Substitutions in an antibody Fv against a MoaD/ThiS family protein

The target is an archaeal MoaD/ThiS family protein: MLIMKIKLLYDRGEKIIEVDKDVKVRDILERAGINTETVIVKKDGNIVTEEEELKTGDIIEAVRIISGG

The starting Fv, with its heavy chain (HC) and light chain (LC) each numbered sequentially: VH: QVQLVQSGGEVKKPGASVKVSCKASGYTFTDAIISWVRQAPGQGLEWMGWIDPSDGVTNYEQKFQGRVTMTTDTSTGTAYMELRSLTSDDTAVYYCARTHIKNPDDGKITREEVWGQGTTVTVSS VL: DIQLTQSPDSLAVSLGERATINCKSSQSKSGGIKIIPSVAWYQQKPGQPPKLLIYWIDDRASGVPDRFSGSGSGTDFTLTISSLQAEDVAVYYCQQEYNGLYTFGGGTKVDIK

Predicted structure:
């Protein structure tokens, strides 16, 4: 496994993340400077926890949590 | 179904302003951003900026900061791009484009894009 | 400073042969977990608006024939047309998104040899 590629959608932006090791959602959010407690994460449309393991080609959408609404 | 229809071509003098409209239909207007891209005769594509109709937030390319204003009218589903202090270097076809992230219940997240037909703006003395 | 260098400026390829277009970004950071540009590819024929072919480096847009493919890693990105058809004569643009800003490459004119 040389390079794994993850697609992250956040704040109307798109980030492509390359990694050379096994990673979890938490690792990607931390690298992108996203506080894991401020978002709900979807992987390919399904809500997942920050402990979800990732594979190449996964699309992660981080949606801001808005209190009360 | 999704369609962007732009206003007609315009001829302007140096120093004037132009405001191009982009009427959107076939979708919920606030669900997707609108980008503006121009192309001078015989030249490549140049991104100018985008606007998010859901909250009016804009992001402009630095070259256009201070000269461009992008707005929307959510009641009519129309986006606008105004470019001020025109020079002959602003002669171009101006395009609007709608970018939508489609997140179906049982399918893969995809990106879809629809472009307007373009508006020719000619700046000459 | 964000730059996107597209090459070649023009390309002539025999019908049915492979066409390869390259795009190089000035942005990349080394490390174990890297953020790289989100790259898209567009096709434009005379008198028409651009058409999205590829987004997020290697995802093909709806309705785009599977002879079009994108690839890339780090700062180097490629559009490949595996078997050039007559209707593929056009100008092709790469586009990158990085930190909310978009930049187009200079374009590659593809013709039949």
């Amino acid at each position: 496994m040389l390079i794994m590629k993850i697609k992250l959608l956040y704040d109307r932006g798109e980030k492509i993340i390359e990694v050379d090791k096994d990673v979890k959602v938490r690792d990607i959010l931390e690298r992108a400077g996203i506080n894991t407690e401020t978002v709900i994460v979807k992987k390919d449309g399904n809500i997942v926890t920050e402990e979800e393991e990732l594979k190449t080609g996964d699309i992660i959408e981080a949606v801001r949590i808005i209190s009360g609404g | 179904q999704v369609q962007l229809v732009q206003s007609g071509g315009e001829v302007k003098k140096p120093g004037a302003s132009v405001k191009v409209s982009c009427k959107a239909s076939g979708y919920t207007f606030t669900d997707a951003i609108i980008s503006w891209v121009r192309q001078a005769p015989g030249q490549g594509l140049e991104w100018m900026g985008w606007i998010d109709p859901s909250d009016g937030v804009t992001n402009y390319e630095q070259k256009f900061q201070g000269r461009v204003t992008m707005t929307t009218d959510t009641s009519t589903g129309t986006a606008y791009m105004e470019l001020r202090s025109l020079t002959s270097d602003d002669t171009a076809v101006y395009y609007c484009a709608r970018t939508h992230i489609k997140n179906p219940d049982d399918g893969k997240i995809t990106r879809e894009e629809v472009w307007g037909q373009g508006t020719t703006v000619t700046v000459s003395s | 400073d964000i730059q996107l260098t597209q090459s070649p400026d023009s390309l002539a390829v025999s019908l049915g042969e492979r066409a390869t277009i390259n795009c190089k970004s000035s942005q990349s950071k080394s490390g174990g977990i890297k953020i790289i540009p989100s790259v898209a590819w567009y096709q434009q024929k005379p008198g028409q608006p651009p058409k999205l072919l590829i987004y997020w480096i290697d995802d093909r847009a709806s309705g785009v024939p599977d002879r079009f493919s994108g690839s890339g890693s780090g700062t180097d990105f490629t559009l490949t047309i595996s078997s050039l058809q007559a209707e593929d004569v056009a100008v092709y643009y790469c586009q990158q998104e990085y930190n909310g800003l978009y930049t187009f490459g200079g374009g590659t004119k593809v013709d039949i040899k």

Every structure and binding effect described here is computed, not measured.

Round 1. The substitutions are LC I33W and LC P37M, both in CDR-L1. I33 lies against target V19, K21, V23 and R31, with a backbone hydrogen bond to R31, while P37 grazes target I16. With this pair, the binder is predicted to grip the target less well. No reliable pose emerges, so the new contacts are unknown. Tryptophan may be too bulky for the site, or the loop may need proline's rigidity.

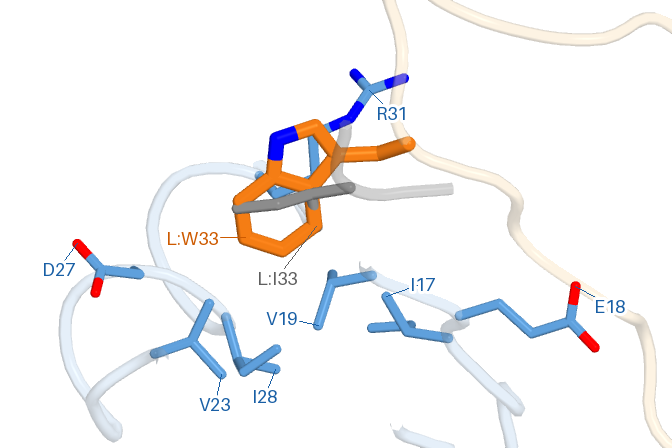
LC I33W near target V19, V23 and R31, with the old side chain gray, the new one orange and the target's residues blue. In every panel, a dashed line is a polar contact in that particular model; the text follows the consensus of the predictions, so the two can differ.

Round 2. HC I101R and HC I109L alter CDR-H3, where I101 brushes target L9 and E14 and I109 rests on target I59. As long as both are included, the binder is expected to track the parent sequence closely, and they are not kept. R101 forms a salt bridge with E14, and L109 covers L9 as well as I59. Losses elsewhere, including the bridge from LC D58 to target K7, may cancel these gains.

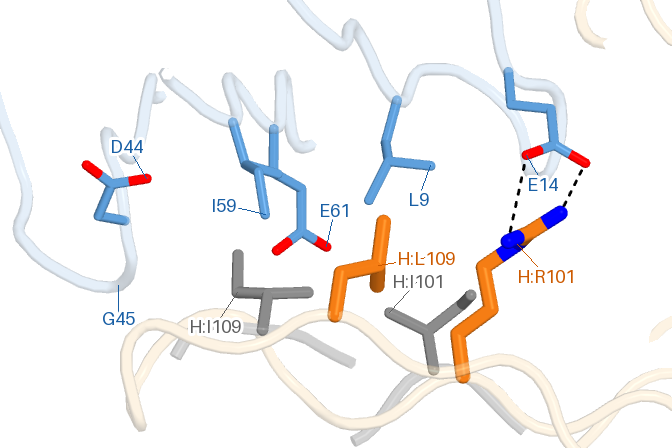
HC I109L and I101R near target L9, E14 and I59.

Round 3. HC I109V comes with LC S38E. I109 contacts target I59, while S38, in CDR-L1, hydrogen-bonds to target E14 and lies against I16. My prediction is that the pair weakens binding. The variant cannot be placed with confidence. Charge repulsion is a plausible cause, since S38E puts a carboxylate where a hydroxyl served the acidic E14, though valine's share is unknown.

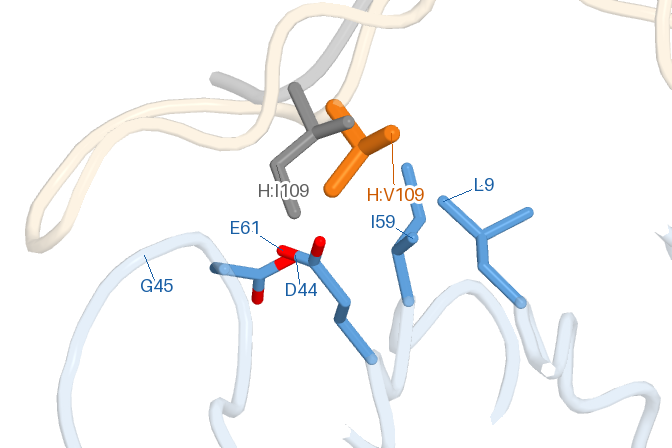
HC I109V, overlaid on the parent's pose, near target L9, I59 and E61.

Round 4. Next are LC G32L and LC I36P. G32 skims target E18, V19 and D20. I36 sits against target I16 and E18 and pairs backbone to backbone with I16, as neighboring strands do. With these substitutions, the modelled grip is worse, and the pose is uncertain. Proline has no amide hydrogen to donate and fits strands poorly, so it may disrupt that pairing.

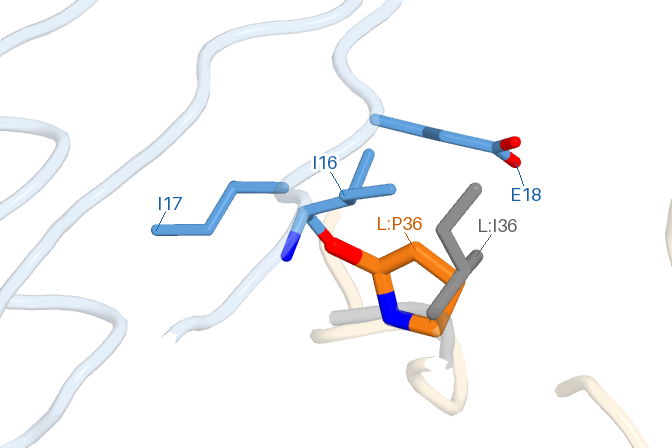
LC I36P near target I16, I17 and E18.

Round 5. HC N103Q and HC I109K replace CDR-H3 residues that respectively hydrogen-bond to target E61 and rest on target I59. With both included, the binder should match the parent sequence in predicted binding, so the parent stays. K109 lies along L9, I59 and E61 and forms a salt bridge with E61, but Q103 hardly reaches that glutamate. One polar contact seems to have been traded for another.

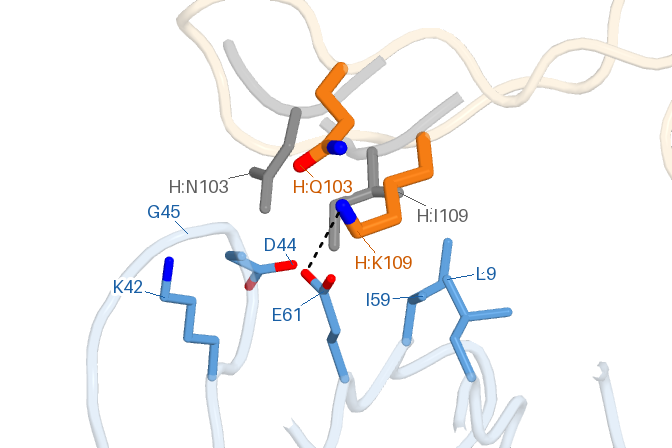
HC I109K and N103Q near target L9, I59 and E61.

Round 6. LC K34F and LC I35P fall side by side in CDR-L1. K34 holds target E18 through both a backbone hydrogen bond and a salt bridge, and I35 leans on target K15. I expect the pair to weaken binding. There is no dependable structure to inspect, but phenylalanine cannot make the salt bridge, and proline may distort the stretch that follows the target's strand.

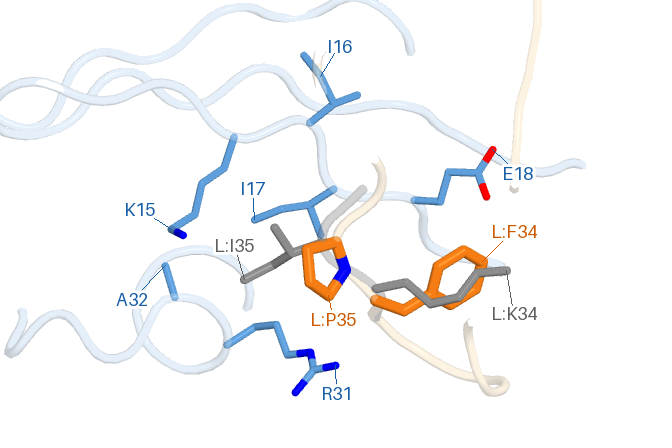
LC K34F and I35P near target K15, I16 and E18.

Round 7. LC K34V and LC I36Y change the residues whose backbones pair with target E18 and I16, respectively. With them, the binder is predicted to hold the target less firmly. Its placement is unresolved. Both new residues can make backbone hydrogen bonds, so the side chains may be responsible: valine drops the positive charge, and tyrosine may crowd the space isoleucine fills.

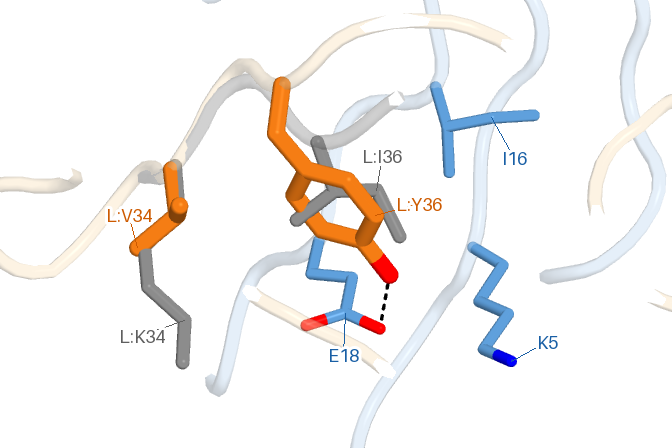
LC I36Y and K34V near target K5, I16 and E18.

Round 8. HC D55E lengthens a CDR-H2 residue that forms a salt bridge with target R12, and HC I109T changes the residue on target I59. As long as these are present, computed binding stays close to that of the parent sequence, which is retained. E55 keeps the bridge and T109 keeps the contact. Position 109 appears tolerant, which points suspicion in round 3 toward LC S38E.

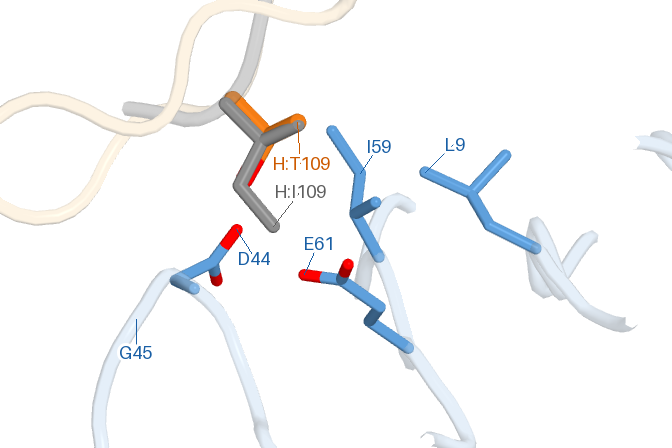
HC I109T near target L9, I59 and E61.

Round 9. The substitutions are HC E113A in CDR-H3 and LC K29Q in CDR-L1. Neither original residue has a steady contact with the target. My prediction is that they strengthen binding greatly, and the variant becomes the parent sequence. Q29 hydrogen-bonds to R31 on the target's helix, where lysine would have faced a like charge. A113 remains out of contact but could influence its loop's shape, so the credit cannot be divided.

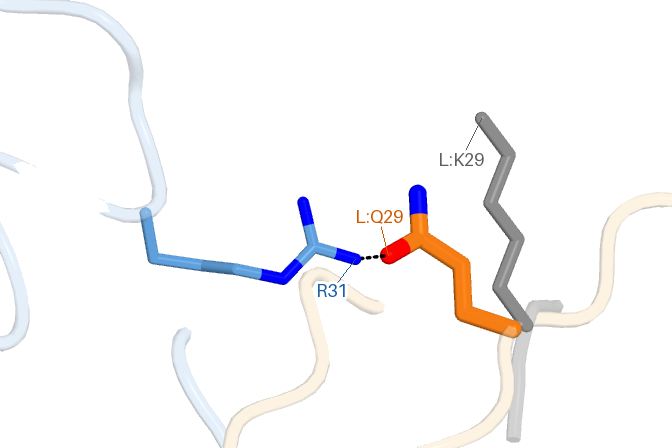
LC K29Q near target R31.

Round 10. LC I36F changes the residue against target I16 and E18, and LC E97R replaces a CDR-L3 glutamate close to the like-charged target E14. With both, the predicted grip is far worse. Yet F36 keeps the backbone pairing and side-chain contacts, and R97 gains a salt bridge with E14. Elsewhere, HC I101, HC I109 and LC I33 lose hold of target L9, I59 and K21, respectively, suggesting that the larger side chains shift the fit.

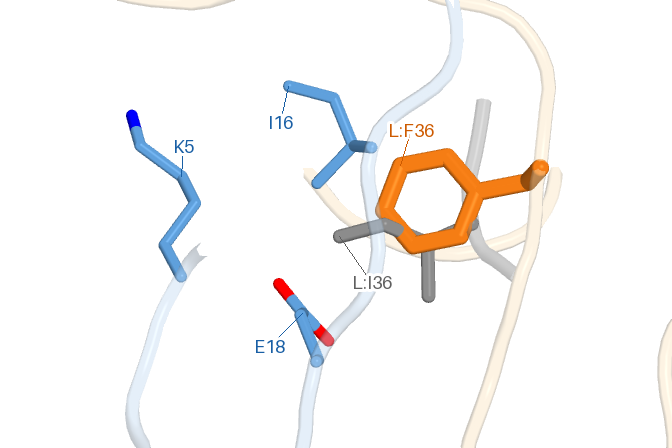
LC I36F near target K5, I16 and E18.

Round 11. HC N103H is paired with LC Q29W. In the current parent, N103 only grazes target E61, and Q29 hydrogen-bonds to target R31. As long as this pair is included, the binder is expected to underperform the parent sequence. H103 engages E61 no better, and W29 has no steady contact. Losing the glutamine's bond is a likely cost, even though the LC S30 backbone now bonds to R31.

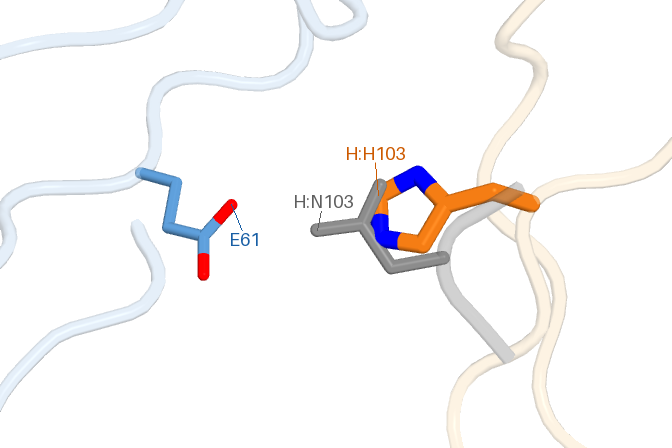
HC N103H near target E61.

Round 12. LC G32T and LC K34P replace the glycine skimming target E18 to D20 and the lysine whose backbone pairs with target E18. I predict that they weaken binding severely. T32 makes no lasting contact, and P34 loses the backbone bond, only brushing I16 to E18. LC Q29 also releases target R31, and LC I33 leaves target V19 and K21. Proline probably breaks the strand pairing and loosens the surrounding loop.

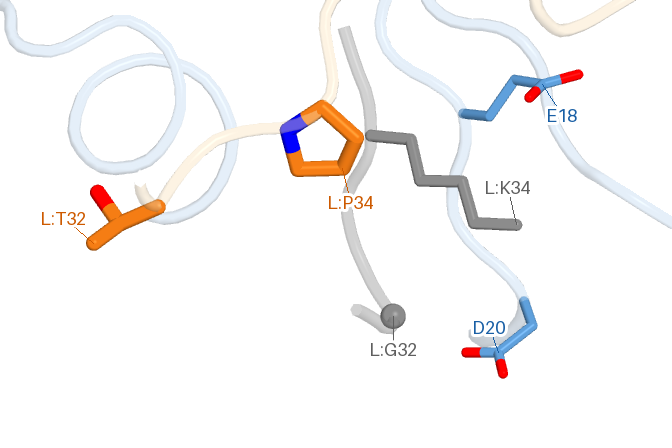
LC K34P and G32T near target E18 and D20.

Round 13. LC Q29E alters the hydrogen-bond partner of target R31, and LC I36T alters the residue against target I16 and E18. With these, the binder's computed grip is much poorer. The contacts do not explain the drop: E29 forms a salt bridge with R31, and T36 keeps its pairing and packing while adding a hydrogen bond to E18. Threonine may offer too little nonpolar surface, but its effect is not isolated.

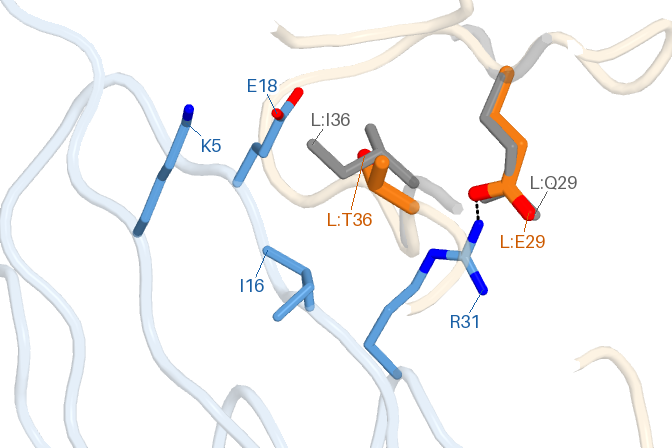
LC I36T and Q29E near target I16, E18 and R31.

Round 14. HC N103R and HC R111K both lie in CDR-H3. N103 has little contact with target E61, and R111 forms a salt bridge with target E14. With both included, the binder is predicted to outbind the parent sequence, and it becomes the new parent. R103 lies against E61 and forms a salt bridge, while K111 keeps the bridge to E14 and packs against it. Arginine's reach and charge may supply what glutamine and histidine lack at 103, though K111 could also contribute.

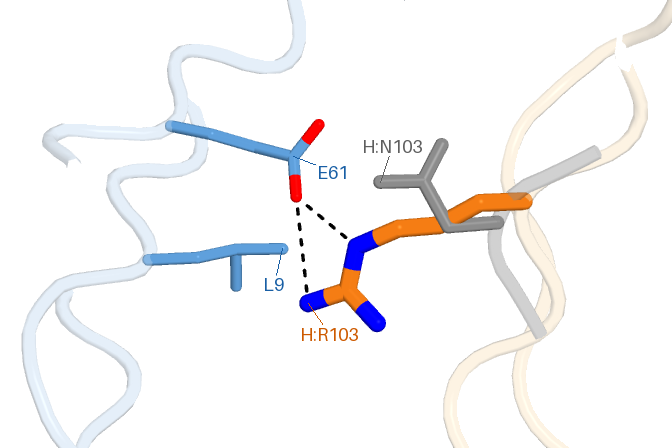
HC N103R near target L9 and E61.

Round 15. LC G32P replaces the glycine skimming target E18 to D20, and LC E97W replaces a glutamate that hydrogen-bonds to the backbone of target E14. My prediction is that the pair strengthens binding, and both are carried forward. P32 rests on target K21 and, lying outside the paired stretch, may stiffen the loop usefully. W97 covers target G13 and E14 and keeps a bond to the E14 backbone, probably adding packing while relieving repulsion. Either substitution could account for the gain.

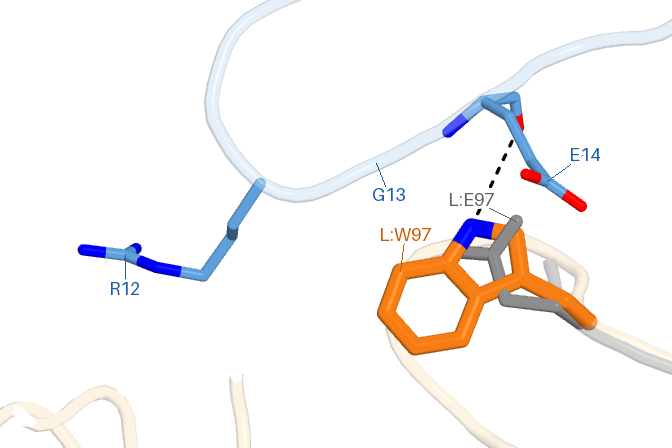
LC E97W near target R12, G13 and E14.

The best design overall is that of round 15, carrying HC N103R, R111K and E113A with LC K29Q, G32P and E97W. It has a confidently modelled interface and is predicted to bind far better than the starting Fv.

Its sequence is: VH: QVQLVQSGGEVKKPGASVKVSCKASGYTFTDAIISWVRQAPGQGLEWMGWIDPSDGVTNYEQKFQGRVTMTTDTSTGTAYMELRSLTSDDTAVYYCARTHIKRPDDGKITKEAVWGQGTTVTVSS VL: DIQLTQSPDSLAVSLGERATINCKSSQSQSGPIKIIPSVAWYQQKPGQPPKLLIYWIDDRASGVPDRFSGSGSGTDFTLTISSLQAEDVAVYYCQQWYNGLYTFGGGTKVDIK

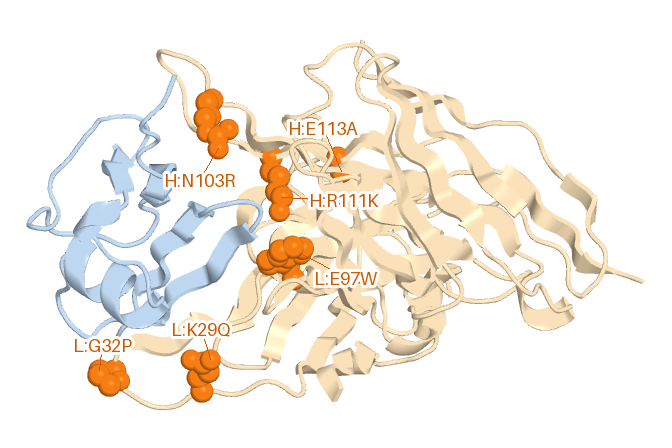
The final complex, with the target pale blue, the binder pale orange and the side chains that differ from the start as orange spheres.

The predictions favor a binder whose CDR-L1 pairs with the target strand at I16 and E18. Keep LC K34 and I36, since every pair that changes either is predicted to bind worse, and keep LC I33 against target V19, K21, V23 and R31. Proline is accommodated at LC 32 but is best avoided from 34 to 36. Neutral, polar glutamine is the favored partner for target R31 at LC 29.

Around target E14, the models favor a small hydrogen-bonding residue at LC 38, a positive charge at HC 111 and an aromatic at LC 97, rather than more acids. Target E61 suits a long, positive side chain at HC 103, while HC 109, over target I59, tolerates several kinds. Target R12 is held by acidic HC D52 and D55 and flanked by HC W50 and V57. LC W56 covers target L9, I16 and I59, and LC D59 pairs with target K7, though these are never varied.

An added salt bridge does not by itself signal better predicted binding, as rounds 2, 5, 10 and 13 show. Because every round changes two residues, these preferences remain inferences from pairs.